The target is a replication factor C C-terminal domain-containing protein from Platyhelminthes.

Target sequence: MVTSENVFKVCDEPHPMLVKQLLDECVKGQLSAAHKILRHLWTLGYSAEDILSILFRVLKNHPMEEYIKLEFLREVGLVHLRVAEGLGTHLQLAGLVARLCKVVLPGSAV

Starting nanobody, numbered sequentially along the chain: QVQLVESGGGLVQPGRSLRLSCAASGYTIGDYNIAWYRQAPGKQRELVASILGNGRTYYADSVKGRFTISRDNGKNTVYLQMNSLKPEDTAVYYCNVYPRDYWGQGTQVTVSS

The two are predicted to dock like this:
């Protein structure tokens, strides 16, 4: 008997190193570099949900200031919900990267 | 250069209040993330409260409900209102700007009966 449980999801998860590199650029506020890594992941065929799942796990253990990490986790969780509801597009992930960089970058600089 | 100057510390009895100020010079800090840390003798420095550029705040569990962090409309000063002070709040309090990692010299808070 074939059930929905027998449909194996045969997907390679994004290598943690690529997702860690994406997070590193967001923590530095390097928007252009972060977007390039995101596009690379997208061209490799990873789903938005796969990218977000690994990002969430990497972020939990990433060495960074606690209050900044909590803000990043909040942003990732909100986008994860949107993608889980079927709103998973490049635009959602690009928006996430921009907002993470904005947490770090001052809006005004001398 | 950016300079951070903490002020408002002092000696107070338990149950009293103090308001700490973190004033910056050298540029506008209104969009920066600012945090208050404290370090008691013989202990590691710990996060007390923070305010992000977007206005969101975070508090350590030990001070939640008693301390309030706020940003002046002038955008160059951040405050820490400390109510219901306890002896365990005794420490040197430092403000910090993230991600540039600027620190002030600290202000002593002593809560003693």
């Amino acid at each position: 008997m074939v059930t929905s449980e027998n449909v194996f999801k045969v997907c390679d998860e994004p290598h943690p190193m690529l997702v860690k590199q994406l997070l590193d650029e967001c923590v530095k506020g390097q928007l252009s570099a972060a977007h390039k890594i995101l596009r690379h992941l997208w061209t490799l065929g990873y789903s938005a949900e796969d990218i977000l799942s690994i990002l969430f796990r990497v972020l939990k253990n990433h060495p960074m200031e606690e209050y900044i990490k909590l803000e990043f986790l909040r942003e990732v969780g909100l986008v994860h919900l949107r993608v889980a509801e079927g709103l998973g597009t490049h635009l959602q992930l690009a928006g996430l990267v921009a907002r993470l960089c904005k947490v770090v970058l001052p809006g005004s600089a001398v | 250069q950016v300079q951070l100057v903490e002020s408002g510390g002092g000696l107070v009895q338990p149950g009293r209040s103090l308001r700490l100020s973190c004033a910056a010079s050298g540029y506008t800090i209104g969009d920066y993330n600012i945090a208050w840390y404290r370090q008691a003798p013989g202990k590691q420095r710990e996060l007390v409260a923070s305010i992000l550029g977007n206005g969101r705040t975070y508090y350590a569990d030990s001070v939640k409900g008693r301390f309030t962090i706020s940003r002046d409309n002038g955008k160059n000063t951040v405050y820490l209102q400390m109510n219901s002070l306890k002896p365990e709040d005794t420490a040197v309090y430092y403000c910090n700007v993230y991600p540039r990692d600027y620190w002030g010299q600290g202000t002593q808070v002593t809560v003693s009966s």

All structures and binding outcomes here come from prediction, and none has been measured.

The first candidate, L52Y, changes a CDR2 leucine that rests against target Y67 and E71. Predicted binding is much weaker than for the starting nanobody, which remains the working design. No reliable complex emerges, possibly because the space is too tight for an aromatic ring.

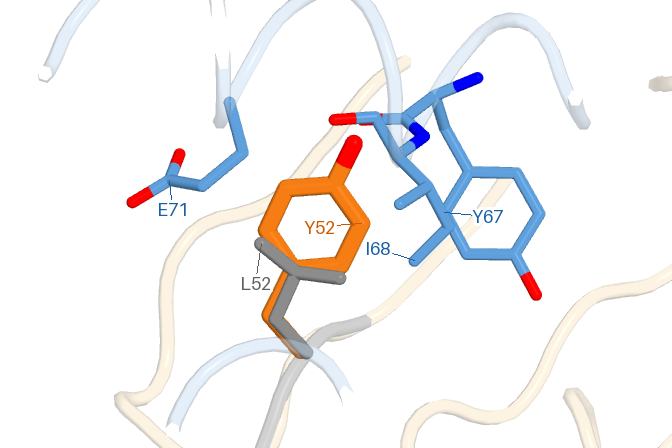
L52Y overlaid on the earlier pose near target Y67, I68 and E71, with the old side chain gray, the new one orange and target residues blue. Throughout, dashed lines are the polar contacts of just the one model drawn; the text follows the consensus of the predictions, so the two can differ.

Y98I replaces a CDR3 tyrosine lying against target E65, I68 and V104. The change is predicted to diminish binding sharply and is dropped. The binding mode becomes uncertain; isoleucine may be too short to span those three residues.

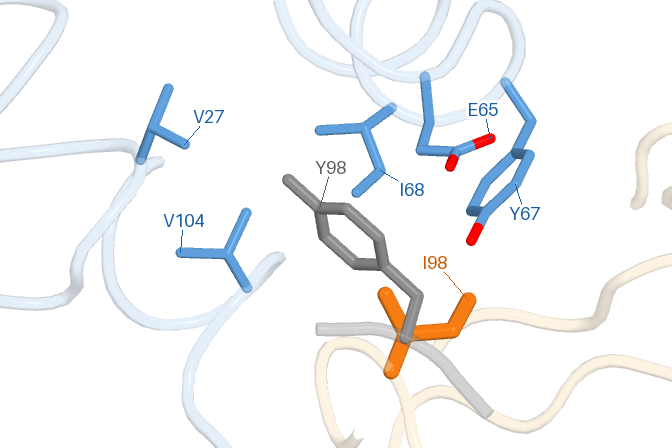
Y98I with target V27, E65, Y67, I68 and V104.

In CDR2, S50I alters a serine that touches target Y67. Predicted binding is far weaker, so serine stays. With no dependable pose, one can only infer that a larger, branched side chain crowds the target's ring.

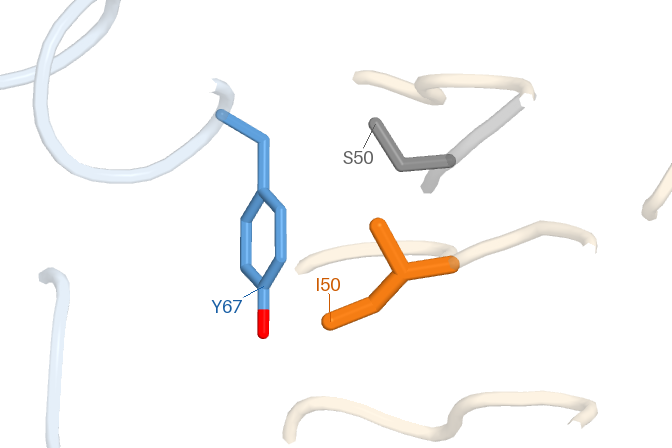
S50I beside target Y67.

Y58F/P99Y changes two loops. CDR2 Y58 contacts target Y67 and L70 and hydrogen-bonds to E71, while CDR3 P99 touches target V104. Together the changes are predicted to diminish binding greatly, and neither is kept. The complex cannot be placed with confidence. Phenylalanine lacks the hydroxyl for the E71 bond, but either change could be responsible.

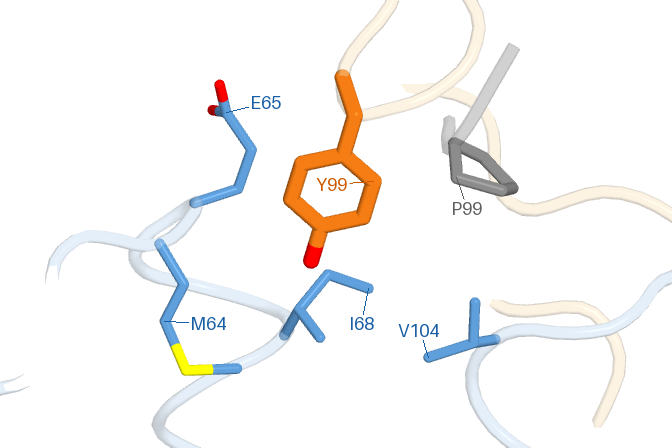
P99Y overlaid on the earlier pose near target M64, E65, I68 and V104.

Y27R/P99Y pairs the same replacement of the proline on target V104 with a change at CDR1 Y27, which has no stable target contact. Predicted binding is weaker, and the pair is discarded. Binder R27 finds no partner, Y99 reaches target K28 as well as V104, and binder Y58 adds packing against target E71. These extra contacts do not explain the decline.

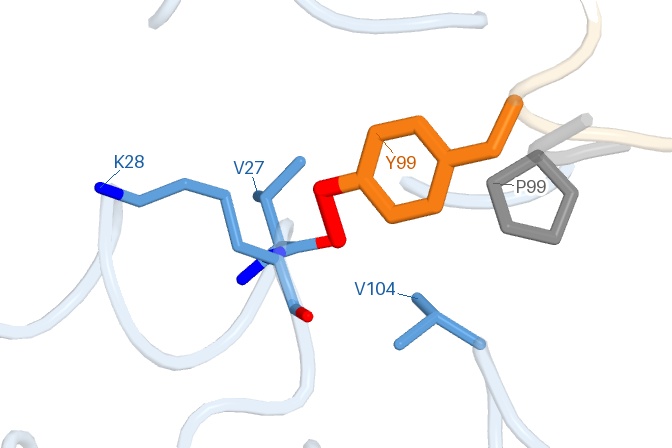
P99Y with target V27, K28 and V104.

A35L/Y98R alters a CDR1 alanine on target Y67 and the tyrosine spanning target E65, I68 and V104. This candidate is predicted to diminish binding and is set aside. Binder L35 still touches target Y67, now joined by binder N33, and R98 forms a salt bridge with target E65. However, position 98 leaves target I68 and V104, and binder P99 also leaves V104. An exposed charge pair may be a poor trade for nonpolar packing, although the two changes are not separated.

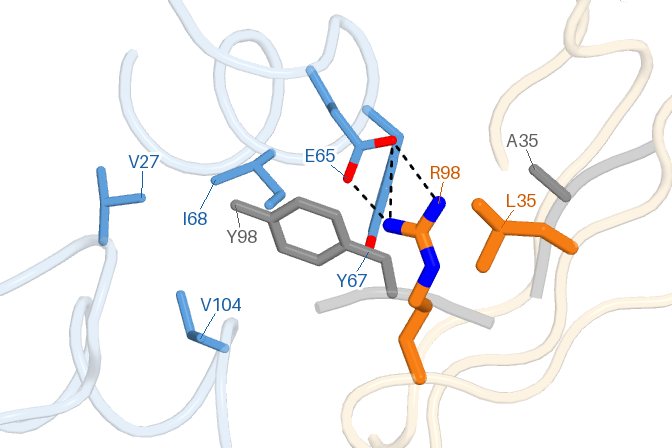
A35L/Y98R with target V27, E65, Y67, I68 and V104.

Y32W/N33L changes neighboring CDR1 residues: Y32 grazes target P106, and N33 hydrogen-bonds to the backbone of target V103. Predicted binding is stronger, and this becomes the working design. W32 sits against target P106, and L33 against target Y67, I68 and V104. Binder D31 gains a salt bridge to target K102, while binder L52 packs against target V103 and G53 bonds to it backbone to backbone. Binder A35, Y37 and P99 lose their respective contacts with target Y67, E65 and V104. The pair probably helps by covering a hydrophobic patch while G53 takes over the bond to V103.

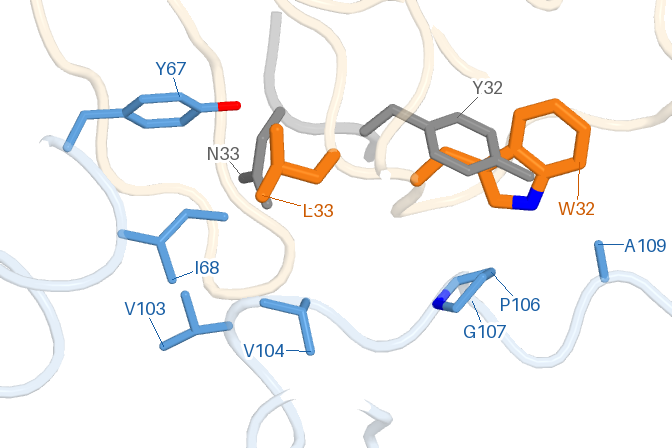
Y32W/N33L with target Y67, I68, V103, V104 and P106.

T28D/G53L changes CDR1 T28, which has no lasting target contact, and the CDR2 glycine now bonded to target V103. Predicted binding is much weaker, and both changes are dropped. No reliable pose results. A side chain at 53 could obstruct the close approach of the backbones, though T28D may contribute.

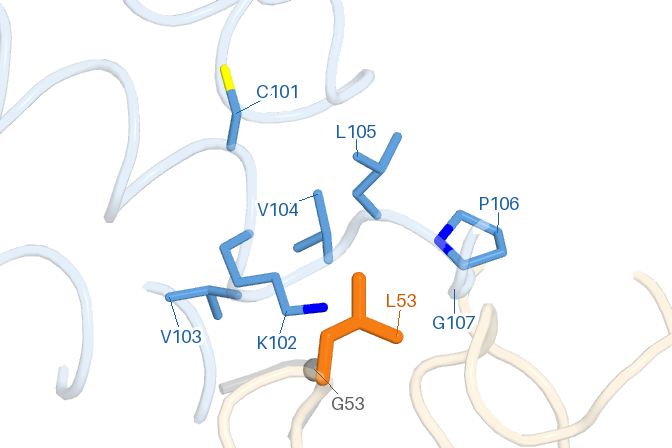
G53L overlaid on the earlier pose near target K102, V103 and V104.

N54H replaces the CDR2 asparagine that hydrogen-bonds to target E71. It is predicted to diminish binding severely, so asparagine is retained. The complex is uncertain, and the bulkier ring may be unable to reproduce the amide's bonding geometry.

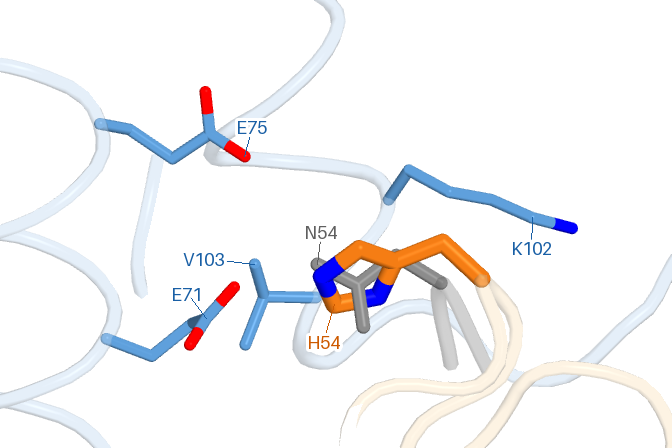
N54H overlaid on the earlier pose near target E71, E75, K102 and V103.

P99Y is next made alone, at a proline that no longer holds a target contact. Predicted binding is weaker, and the working design stands. Y99 touches target L105, but binder R100 loses a salt bridge to target E65. Proline may shape CDR3 even without touching the target, which would fit the declines in both earlier candidates containing P99Y.

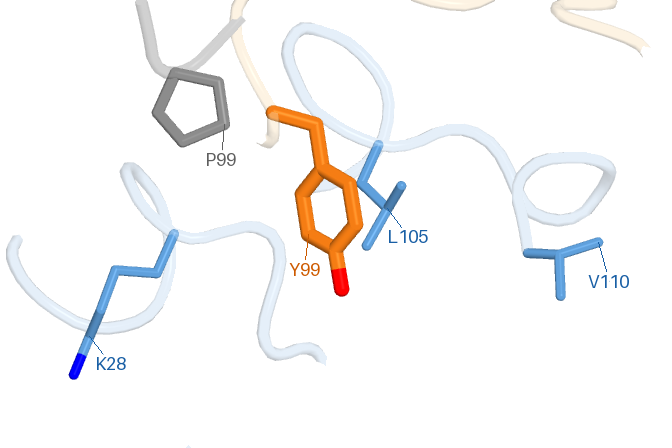
P99Y near target K28, L105 and V110, with the earlier binder overlaid on the new pose.

L52I swaps in an isomer of the leucine contacting target Y67, E71 and V103. Predicted binding is far weaker, and leucine stays. No convincing complex forms. Since tyrosine also fares badly here, the site seems to depend on leucine's shape as well as its hydrophobicity.

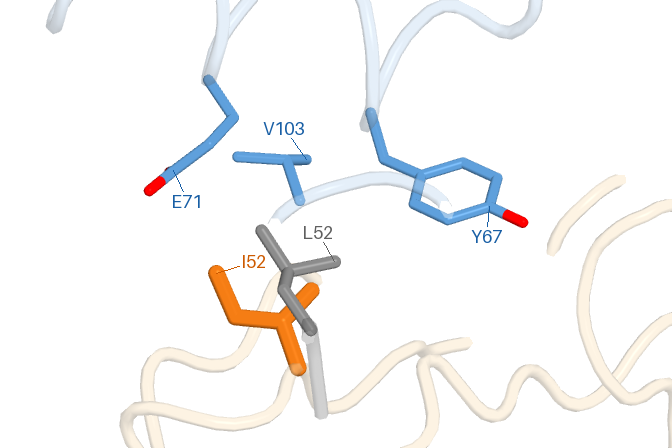
L52I with target Y67, E71 and V103.

Y27R, now on its own, replaces a CDR1 tyrosine that still lacks a stable target contact. It is predicted to boost binding greatly and joins the working design. R27 only brushes target V110, but binder W32 now also packs against target L105, and binder L33 forms a backbone hydrogen bond with that residue. The benefit is probably indirect, through better seating of CDR1. Its earlier appearance came with P99Y and without Y32W/N33L, and either difference could have hidden the effect.

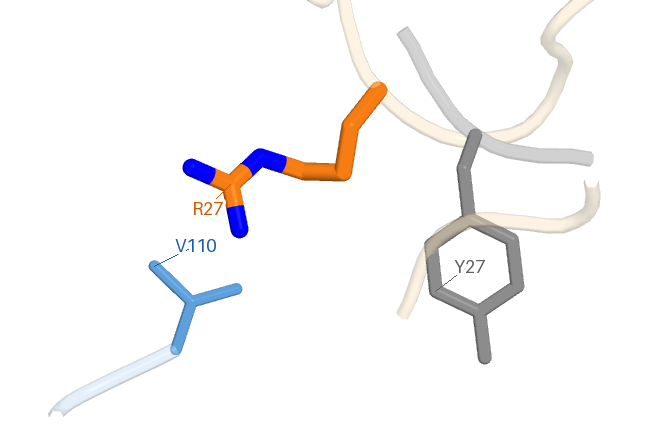
Y27R near target V110.

L33I/Y58L alters two well-connected residues. L33 contacts target Y67, I68 and V104 and bonds to the L105 backbone; Y58 contacts target Y67, L70 and E71 and hydrogen-bonds to E71. The pair is predicted to diminish binding sharply and is not kept. The pose is unreliable. Both candidates that remove the Y58 hydroxyl fare badly, but neither isolates it, and isoleucine's branching could also disturb position 33.

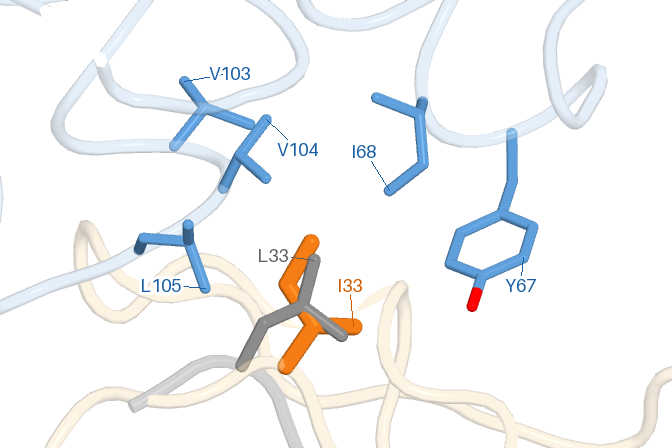
L33I with target Y67, I68, V103, V104 and L105.

W32Y/L33P changes the tryptophan on target L105 and P106, along with the leucine that covers the hydrophobic patch and bonds to target L105. Predicted binding is much weaker, leaving the working design unchanged. Y32 retains only target P106. P33 preserves the packing but loses the backbone bond, and proline has no amide hydrogen to donate. Binder D31 trades its salt bridge to target K102 for contact with P106, and binder Y58 loses its contact with target Y67 and its bond to E71. Binder A35 and Y37 meet target Y67, suggesting a shifted interface.

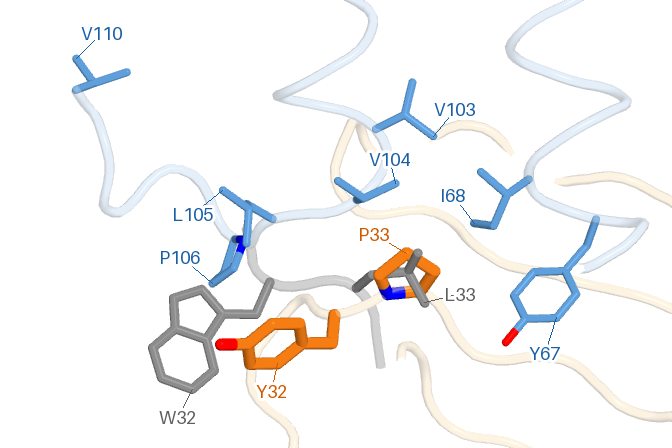
W32Y/L33P with target Y67, I68, V104, L105 and P106.

G53D/V97P replaces the glycine bonded to target V103 and a CDR3 valine resting on target P106. This is predicted to diminish binding greatly, and neither change is adopted. No dependable pose emerges. As with G53L, a side chain may hinder the backbone contact, but proline could also distort CDR3.

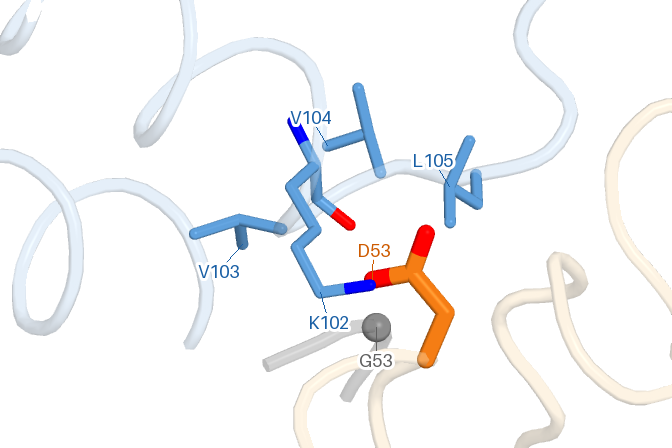
G53D overlaid on the earlier pose near target K102, V103, V104 and L105.

W32Y alone restores tyrosine in place of the tryptophan contacting target L105 and P106. Predicted binding is weaker, so tryptophan stays. Y32 touches only P106, binder L33 loses its bond to target L105, and binder Y58 loses both packing and bonding with target E71. The larger indole probably helps hold the two loops together. The steeper decline with W32Y/L33P suggests that proline adds a cost of its own.

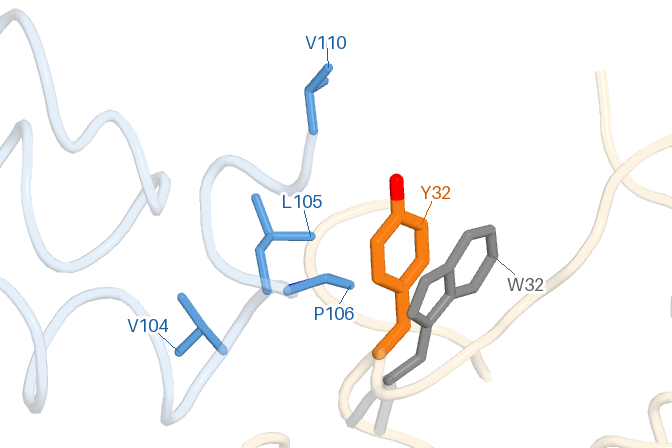
W32Y with target V104, L105, P106 and V110.

The best design overall carries Y27R/Y32W/N33L, with a confidently modelled interface and much stronger predicted binding than the starting nanobody.

Final sequence: QVQLVESGGGLVQPGRSLRLSCAASGRTIGDWLIAWYRQAPGKQRELVASILGNGRTYYADSVKGRFTISRDNGKNTVYLQMNSLKPEDTAVYYCNVYPRDYWGQGTQVTVSS

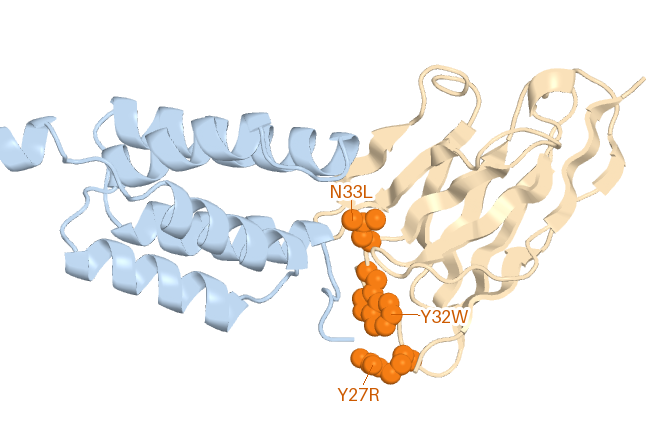
The final complex, with the target pale blue, the binder pale orange and side chains that differ from the start as orange spheres.

The predictions favor a binder that covers the target's hydrophobic Y67, I68 and V104, using leucine at 33 and tyrosine at 98, with leucine at 52 against target Y67, E71 and V103. They also favor close engagement of target V103 to P106, through backbone bonds from binder G53 and L33 and packing by W32 and V97, apparently aided by arginine at 27. Target E71 takes polar partners in binder N54, R56 and Y58, and target K102 pairs with binder D31.

Changes to avoid, by these predictions, are isoleucine at binder 50, 52 or 98, tyrosine at 32, 52 or 99, and histidine at 54. Replacing G53 or Y58, putting isoleucine or proline at 33, and putting arginine at 98 also look unfavorable, although that evidence comes only from paired changes.